# A nanobody against a Paenibacillus DNA-binding protein

The starting design was a 124-residue nanobody (VHH) that sat with its CDR2 and CDR3 loops against a DNA-binding protein from an unclassified Paenibacillus. Nothing was measured experimentally: all structures and binding effects here were computed.

Target sequence: MRAPAPYEVNNLRVICVHCRHDRFDHGFAQLNTALLSFFNLDFANRSANILTCDRCGYVHWFNKDIRKVKM

Starting nanobody: QVQLQESGGGLVQAGGSLRLSCATSTHLDRLSAYAWFRQAPGKEREFVAVLIYDDGYTDYANSVKNRFTISRDNAKNTVYLQMNSLKPEDTAVYYCAASKSNRGFNLPEKYANWGQGTQVTVSS

The two are predicted to dock like this:
């Protein structure tokens, strides 16, 4: 299992909007419903990188690339 | 202009294992997402697994979770797919793909770099 890490999105450091912590778990989330799949509207299935704050658990959902900060 | 070459496909009995290899023409840090897709006859290309270079994040299609493992060897510029407990429904052409973007990595249209594919056939 990967350790929490600092990240950037669009060259901006990600800082938790709730508690100001600077380390996150990287995850992946899809935004879809059974109704969209039933009507063959799966093109509306959105998928995004998520960063979950390691301290408070606030989930940051980014529709952009994320980059782990080295060091 | 990254070139990808799959190998390791073949015929295997149900319950068996195969390891696919995807050799890249450049060091793996040149791109962000490395993924496997597969396509069975008459079906659309479907997501199998992804590895994100920067943080080692991996994810899998539900149908292969806990049976398949994606990994890499940076020294050999190679990404692997270890396939265990194979089923006849895993029969497909398997494709390696790579992208500079890690957004939407489960979607084939996000990938500009593709291998030519390797056939995996699982007999019952």

Residues are numbered sequentially along each chain, not by an antibody scheme. In CDR2, D55 hydrogen-bonded to target Y7 and H26, while Y57 lay across target R2, H26, G27 and F28. In CDR3, S101, N102 and R103 gathered around target D65, with N102 also reaching target N49. Binder F105 and N106 rested on F28, a strand residue of the target shared by both loops.

Each candidate was made from the best design so far, called the parent, and compared with it.

## The two loops around target F28

The first candidate carried Y57A in CDR2. Basically, it pushed predicted binding sharply upward. The tyrosine had covered a broad patch and hydrogen-bonded to the backbone of target F28, whereas alanine simply touched target R2 and F28. Elsewhere, binder D54 and N106 gained hydrogen bonds to the backbones of target K68 and N45, respectively, and binder D59 settled against F28, although binder R103 lost its packing with target N63. The bulky ring may have kept the surrounding loops from seating well. This candidate became the parent.

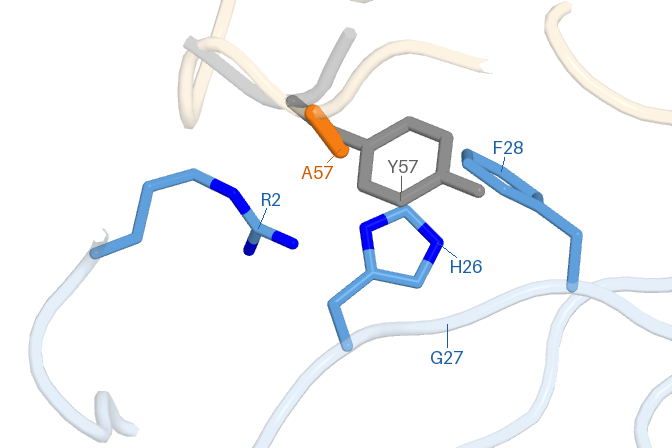
Y57A beside target R2, H26 and F28, with the old side chain gray, the new one orange and target residues blue. Dashes in these pictures mark polar contacts in a single prediction; the text follows the consensus of the predictions, so the two can differ.

Per the model, R103W in CDR3 probably boosted affinity. Arginine had leaned on target K64 and hydrogen-bonded to the backbone of target N63. Tryptophan gave up that bond but lay against target R46, N63 and K64, keeping the main-chain bond to target D65. Removing a positive charge near basic residues plausibly helped. The substitution was carried forward.

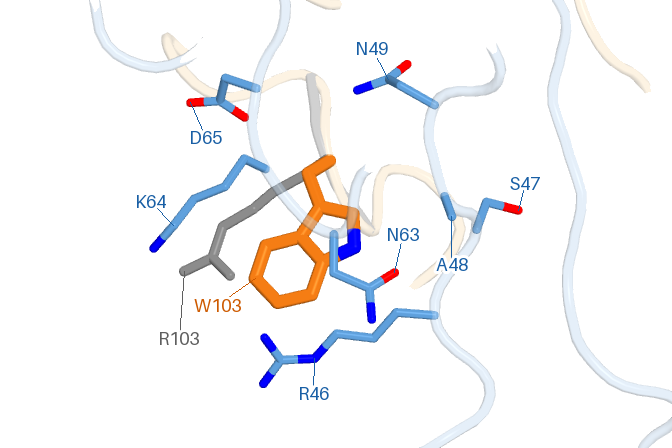
R103W among target R46, N63, K64 and D65.

With N106M in CDR3, the nanobody was expected to bind worse. Asparagine had hydrogen-bonded to the backbones of target N45 and S47, while methionine only rested against target Q30. A nonpolar contact apparently could not repay the loss of the amide's bonds, and the parent stayed.

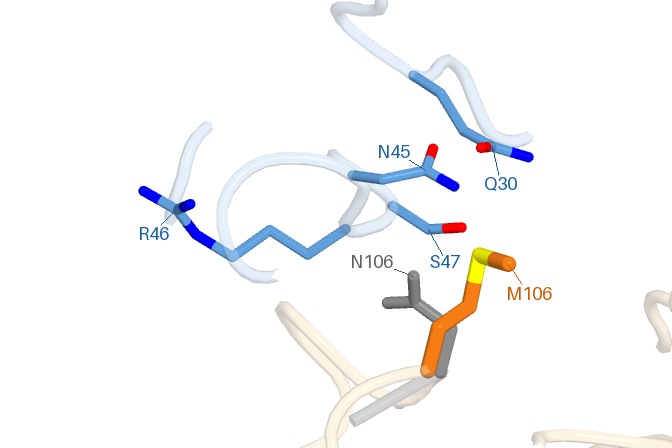
N106M near target Q30, N45 and S47.

I52K in CDR2 drove predicted binding far downward. Isoleucine had sat against target F28. Lysine reached target H26 and I66 as well, but binder D55 lost the salt bridge to target R2 and the packing against target Y7 that it had in the parent. A charge in this largely hydrophobic spot probably cost more than the extra reach earned, and it was not kept.

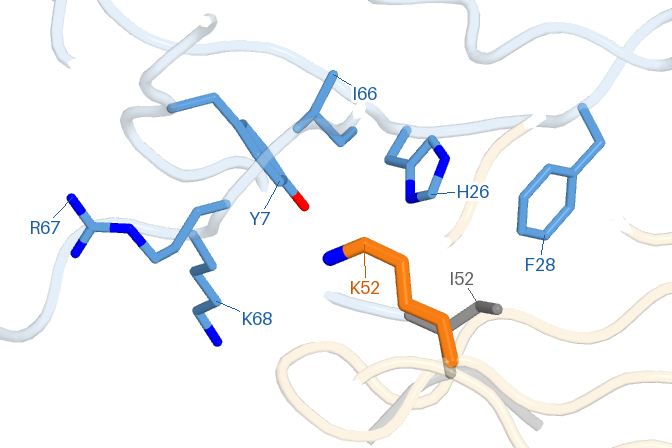
I52K with target Y7, H26, F28 and I66.

Per the model, D59L+S101E+N106I, spanning both loops, probably lowered affinity a great deal. Leucine preserved the contact of binder position 59 with target F28. Glutamate, however, lost serine's hydrogen bond to target D65 and brought a like charge near it, while isoleucine lost asparagine's bonds to the target backbone at N45 and S47. Binder N102 gained a main-chain bond to target N49, but CDR2 lost a bond to target K68 and packing on target Y7. The missing polar contacts were a likely cause, though no single substitution could be blamed. The parent remained.

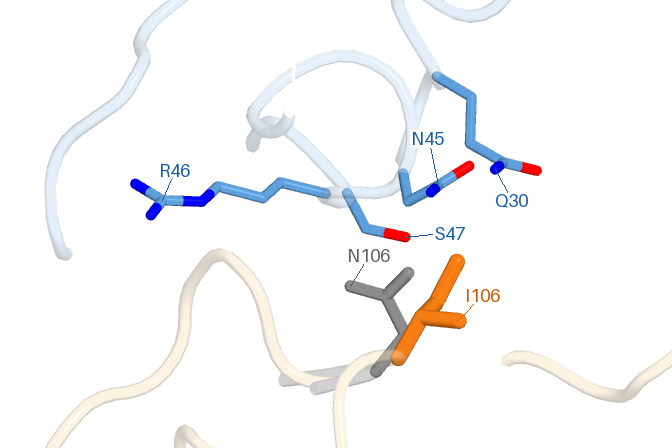
N106I beside target Q30, N45, R46 and S47.

With D54Y+T58I in CDR2 and L107I in CDR3, the nanobody was predicted to bind worse. Tyrosine traded aspartate's hydrogen bond to the backbone of target K68 for contact with target R67. Binder position 58 still only grazed target F28, and position 107 still met target R46. The clearest change was thus at position 54, but this candidate alone could not separate the effects. None of the substitutions was retained.

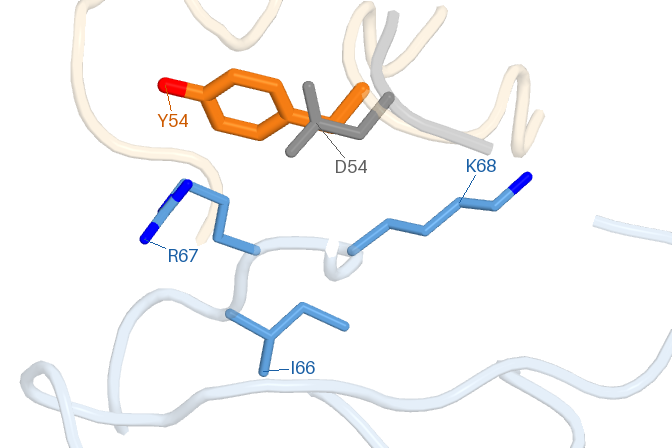
D54Y next to target I66, R67 and K68.

## CDR3 between target R46 and D65

Basically, W103N left predicted binding about where it was. Asparagine lost tryptophan's contact with target R46, but it fitted against target N63, K64 and D65, hydrogen-bonded to the N63 backbone and kept the main-chain bond to D65. A large aromatic ring therefore seemed dispensable, since a small neutral amide did about as well by other means. The parent kept W103.

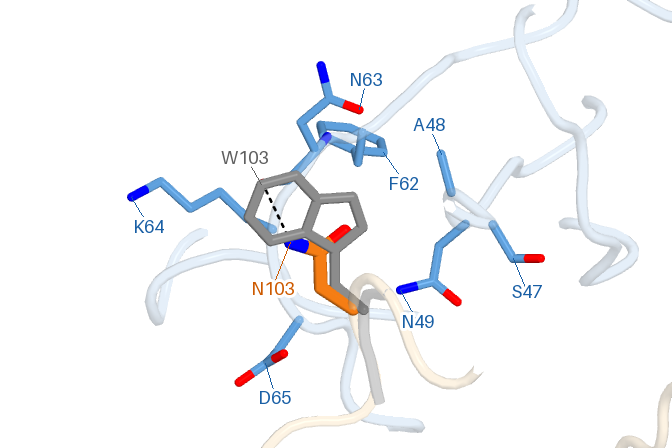
W103N alongside target N63, K64 and D65.

Per the model, G56S+G104A+F105S probably raised affinity. In CDR2, S56 made firm contact with target R2, which glycine had only brushed. In CDR3, A104 added contact with target R46 while preserving the backbone-to-backbone hydrogen bond with target S47, and S105 largely surrendered phenylalanine's contacts with target F28 and S47. Binder A57 also reached target H26, and binder N102 gained a main-chain bond to target N49. Replacing glycines can stiffen a loop, and removing a ring can let it settle, but the credit belonged to the set as a whole. It became the new parent.

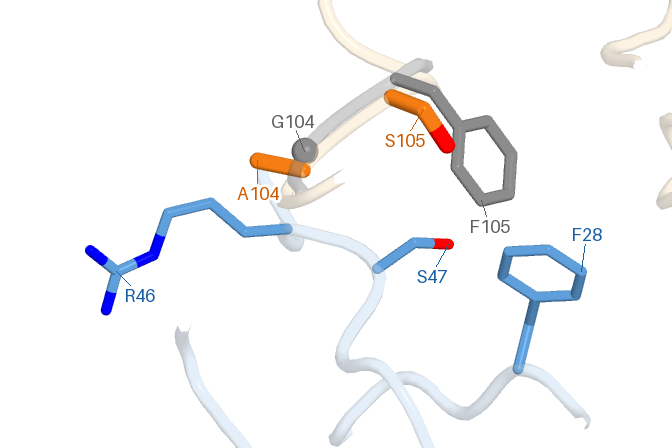
G104A and F105S with target F28, R46 and S47.

Given L107D in CDR3, the nanobody was expected to bind about equally well. Aspartate kept leucine's contact with target R46 and added a salt bridge to it, and binder N106 also came against R46. These gains did not show in the outcome, perhaps because pairing charges requires stripping water from both. L107 stayed.

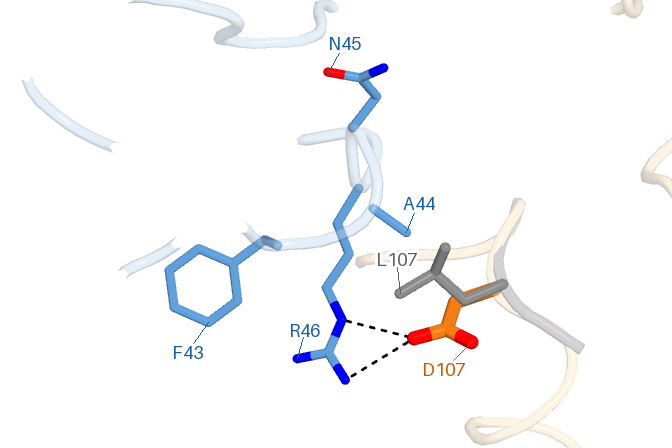
L107D near target F43, N45 and R46.

N102P+A104S+S105R, all in CDR3, sent predicted binding steeply downward. The complex could not be modelled reliably, so the new contacts were unknown. In the parent, N102 had hydrogen-bonded to target N49, D65 and I66, A104 had met target R46 and S47, and S105 had hardly engaged. Proline has neither a side-chain amide nor a backbone NH, making it a reasonable suspect, though an unproven one. The set was dropped.

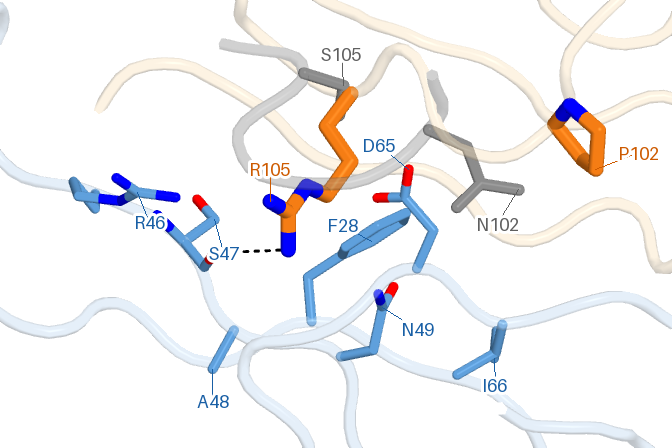
S105R and N102P with target F28, N49, D65 and I66.

## The flanks at target K68 and R46

Per the model, D54Y on its own probably lowered affinity. As before, this CDR2 tyrosine leaned on target R67 and lost aspartate's hydrogen bond to the backbone of target K68. With the substitution isolated, it was easier to infer that the short polar contact was worth more than the ring's packing. The parent kept D54.

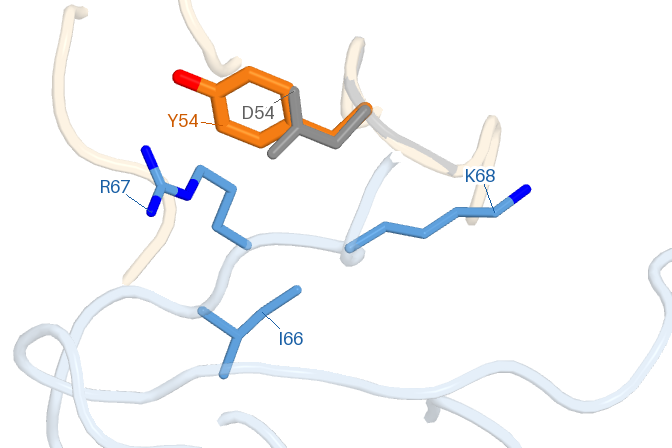
D54Y beside the target's I66, R67 and K68.

With L107P in CDR3, the nanobody was predicted to bind far worse. Leucine had rested on target R46, whereas proline found no lasting contact with the target. Aspartate had been tolerated here, so hydrophobicity was unlikely to be the issue. More probably, proline's ring constrained the backbone and left nothing to reach R46. It was discarded.

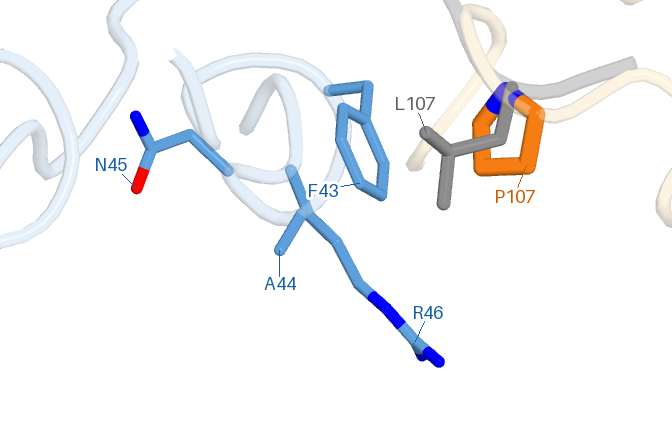
L107P near target F43, A44, N45 and R46.

## The middle of CDR3 and its CDR2 partners

Basically, W103R, which restored the starting residue, pushed predicted binding far downward. Tryptophan had spread over target R46, N63, K64 and D65, while arginine held only K64 and the main-chain bond to D65. Binder D54 and N106 also lost their bonds to the backbones of target K68 and N45. Since neutral asparagine had matched tryptophan in an earlier parent, arginine's charge near target R46 and K64 was a likelier problem than the missing ring. W103 remained.

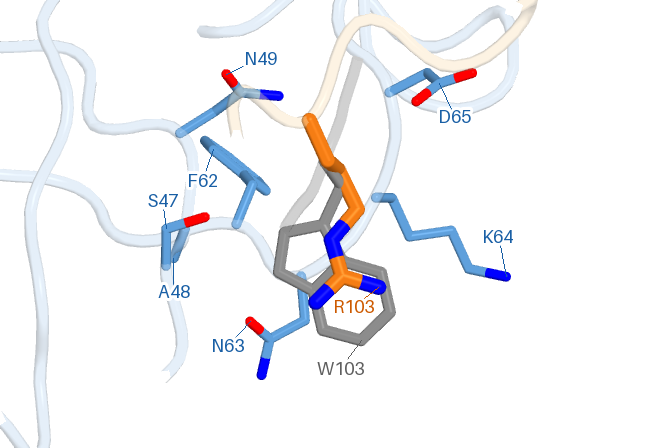
W103R among target N63, K64 and D65.

Per the model, S105R probably weakened affinity. Serine had just skimmed target F28 and S47, and arginine made no stable contact at all. Binder W103 gained a hydrogen bond to the backbone of target S47, but binder D54 lost its bond to target K68, and binder K110 came close to the like-charged target R46. The harm therefore seemed indirect, arising from a shift in how the loops sat. The parent was unchanged.

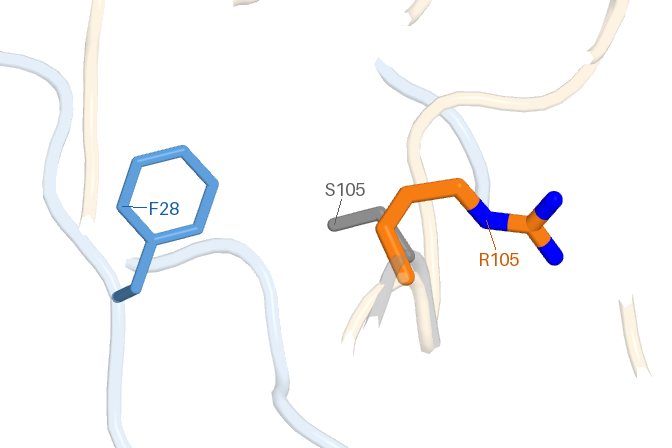
S105R with target F28.

With N102Q, the nanobody was expected to bind much worse. Glutamine retained asparagine's contacts with target D65 and I66 but lost both the side-chain and main-chain hydrogen bonding to target N49. Binder D54 also let go of target K68. The same amide, set one methylene further out, apparently no longer fitted, showing how a conservative change can upset precise geometry. N102 was kept.

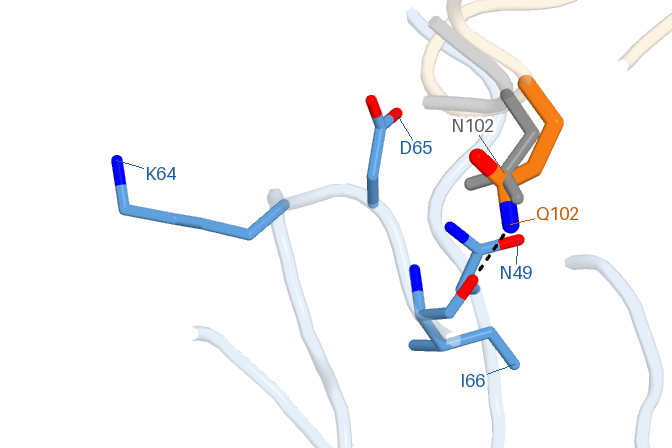
N102Q between target N49, D65 and I66.

N102E moved predicted binding sharply downward. No dependable bound arrangement emerged, so there were no contacts to explain the result. Glutamate shares glutamine's extra length, cannot donate side-chain hydrogen bonds as asparagine does, and would place a negative charge near target D65. Any of these might have contributed, and the parent stood.

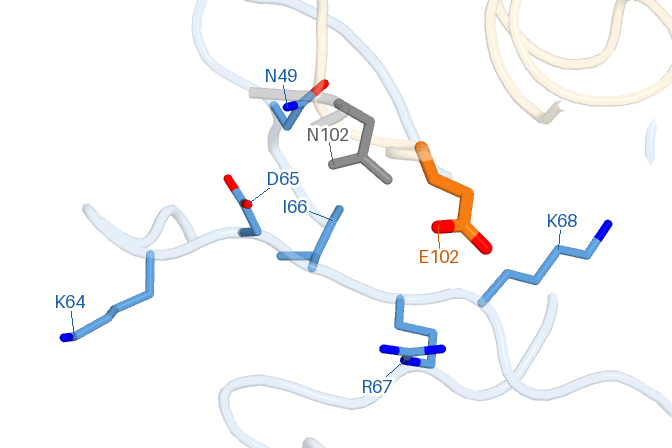
N102E near target N49, K64, D65 and I66.

Per the model, D55P+N102D+L107M probably cut affinity severely, and the nanobody's placement became uncertain. In the parent, D55 had formed a salt bridge with target R2 and hydrogen bonds with target Y7 and H26, which a proline side chain could not supply. N102D put an acid where the amide had met target N49 and D65, and L107M altered the side chain lying on target R46. Disturbing both loops at once may explain the result, but the shares were unknown. The candidate was set aside.

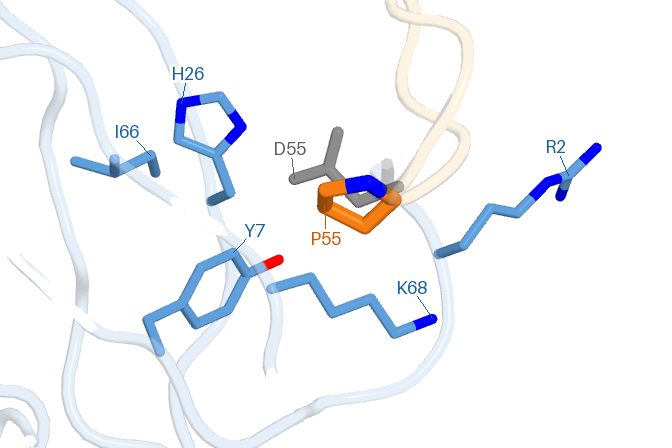
D55P with target R2, Y7 and H26.

With D54Y+A57R+N102Q, the nanobody was predicted to bind far worse, and no trustworthy complex was obtained. D54Y and N102Q had each been unfavorable alone, losing bonds to target K68 and N49, respectively. A57R put a long, charged side chain where alanine had fitted against target H26 and F28, but its own effect was never isolated. The parent was retained.

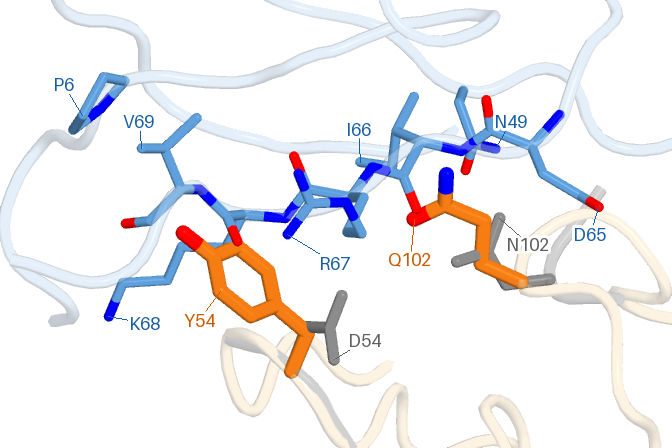
N102Q and D54Y, laid onto the parent's pose, near target N49, D65, R67 and K68.

## The whole interface

The best design overall carried G56S+Y57A+R103W+G104A+F105S. It was predicted to bind far better than the starting nanobody, and its interface was modelled with confidence.

Final nanobody: QVQLQESGGGLVQAGGSLRLSCATSTHLDRLSAYAWFRQAPGKEREFVAVLIYDDSATDYANSVKNRFTISRDNAKNTVYLQMNSLKPEDTAVYYCAASKSNWASNLPEKYANWGQGTQVTVSS

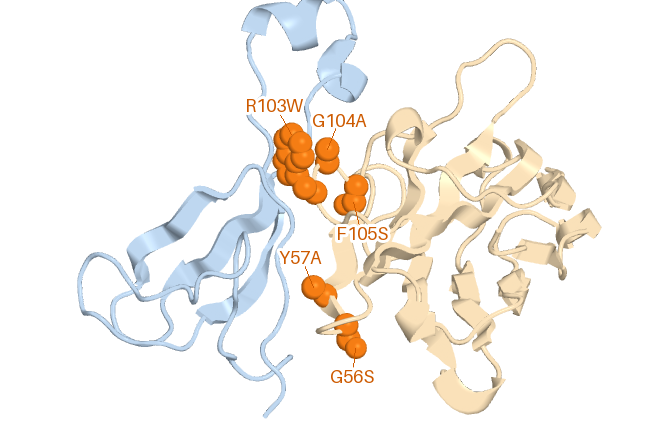
The final complex, with the target pale blue, the binder pale orange and side chains that differ from the start shown as orange spheres.

The predictions favored a binder held by short, accurately placed polar side chains. In CDR3, that meant asparagine at 102 for target N49, D65 and I66, and asparagine at 106 for the target backbone at N45 and S47, with S101 also bonding to target D65. In CDR2, it meant aspartate at 54 for the backbone of target K68. Binder D55 tied together target R2, Y7 and H26, although it was never changed alone.

Around these anchors, the predictions favored hydrophobic isoleucine at 52 and small alanine at 57 against target F28, a neutral tryptophan or asparagine at 103, and leucine or aspartate at 107 to meet target R46. The small binder residues S56, A104 and S105 were favored as a group. The changes to avoid were positive charge at binder positions 52, 103 or 105, tyrosine at 54 or 57, a longer or acidic side chain at 102, a nonpolar one at 106, and proline at 107.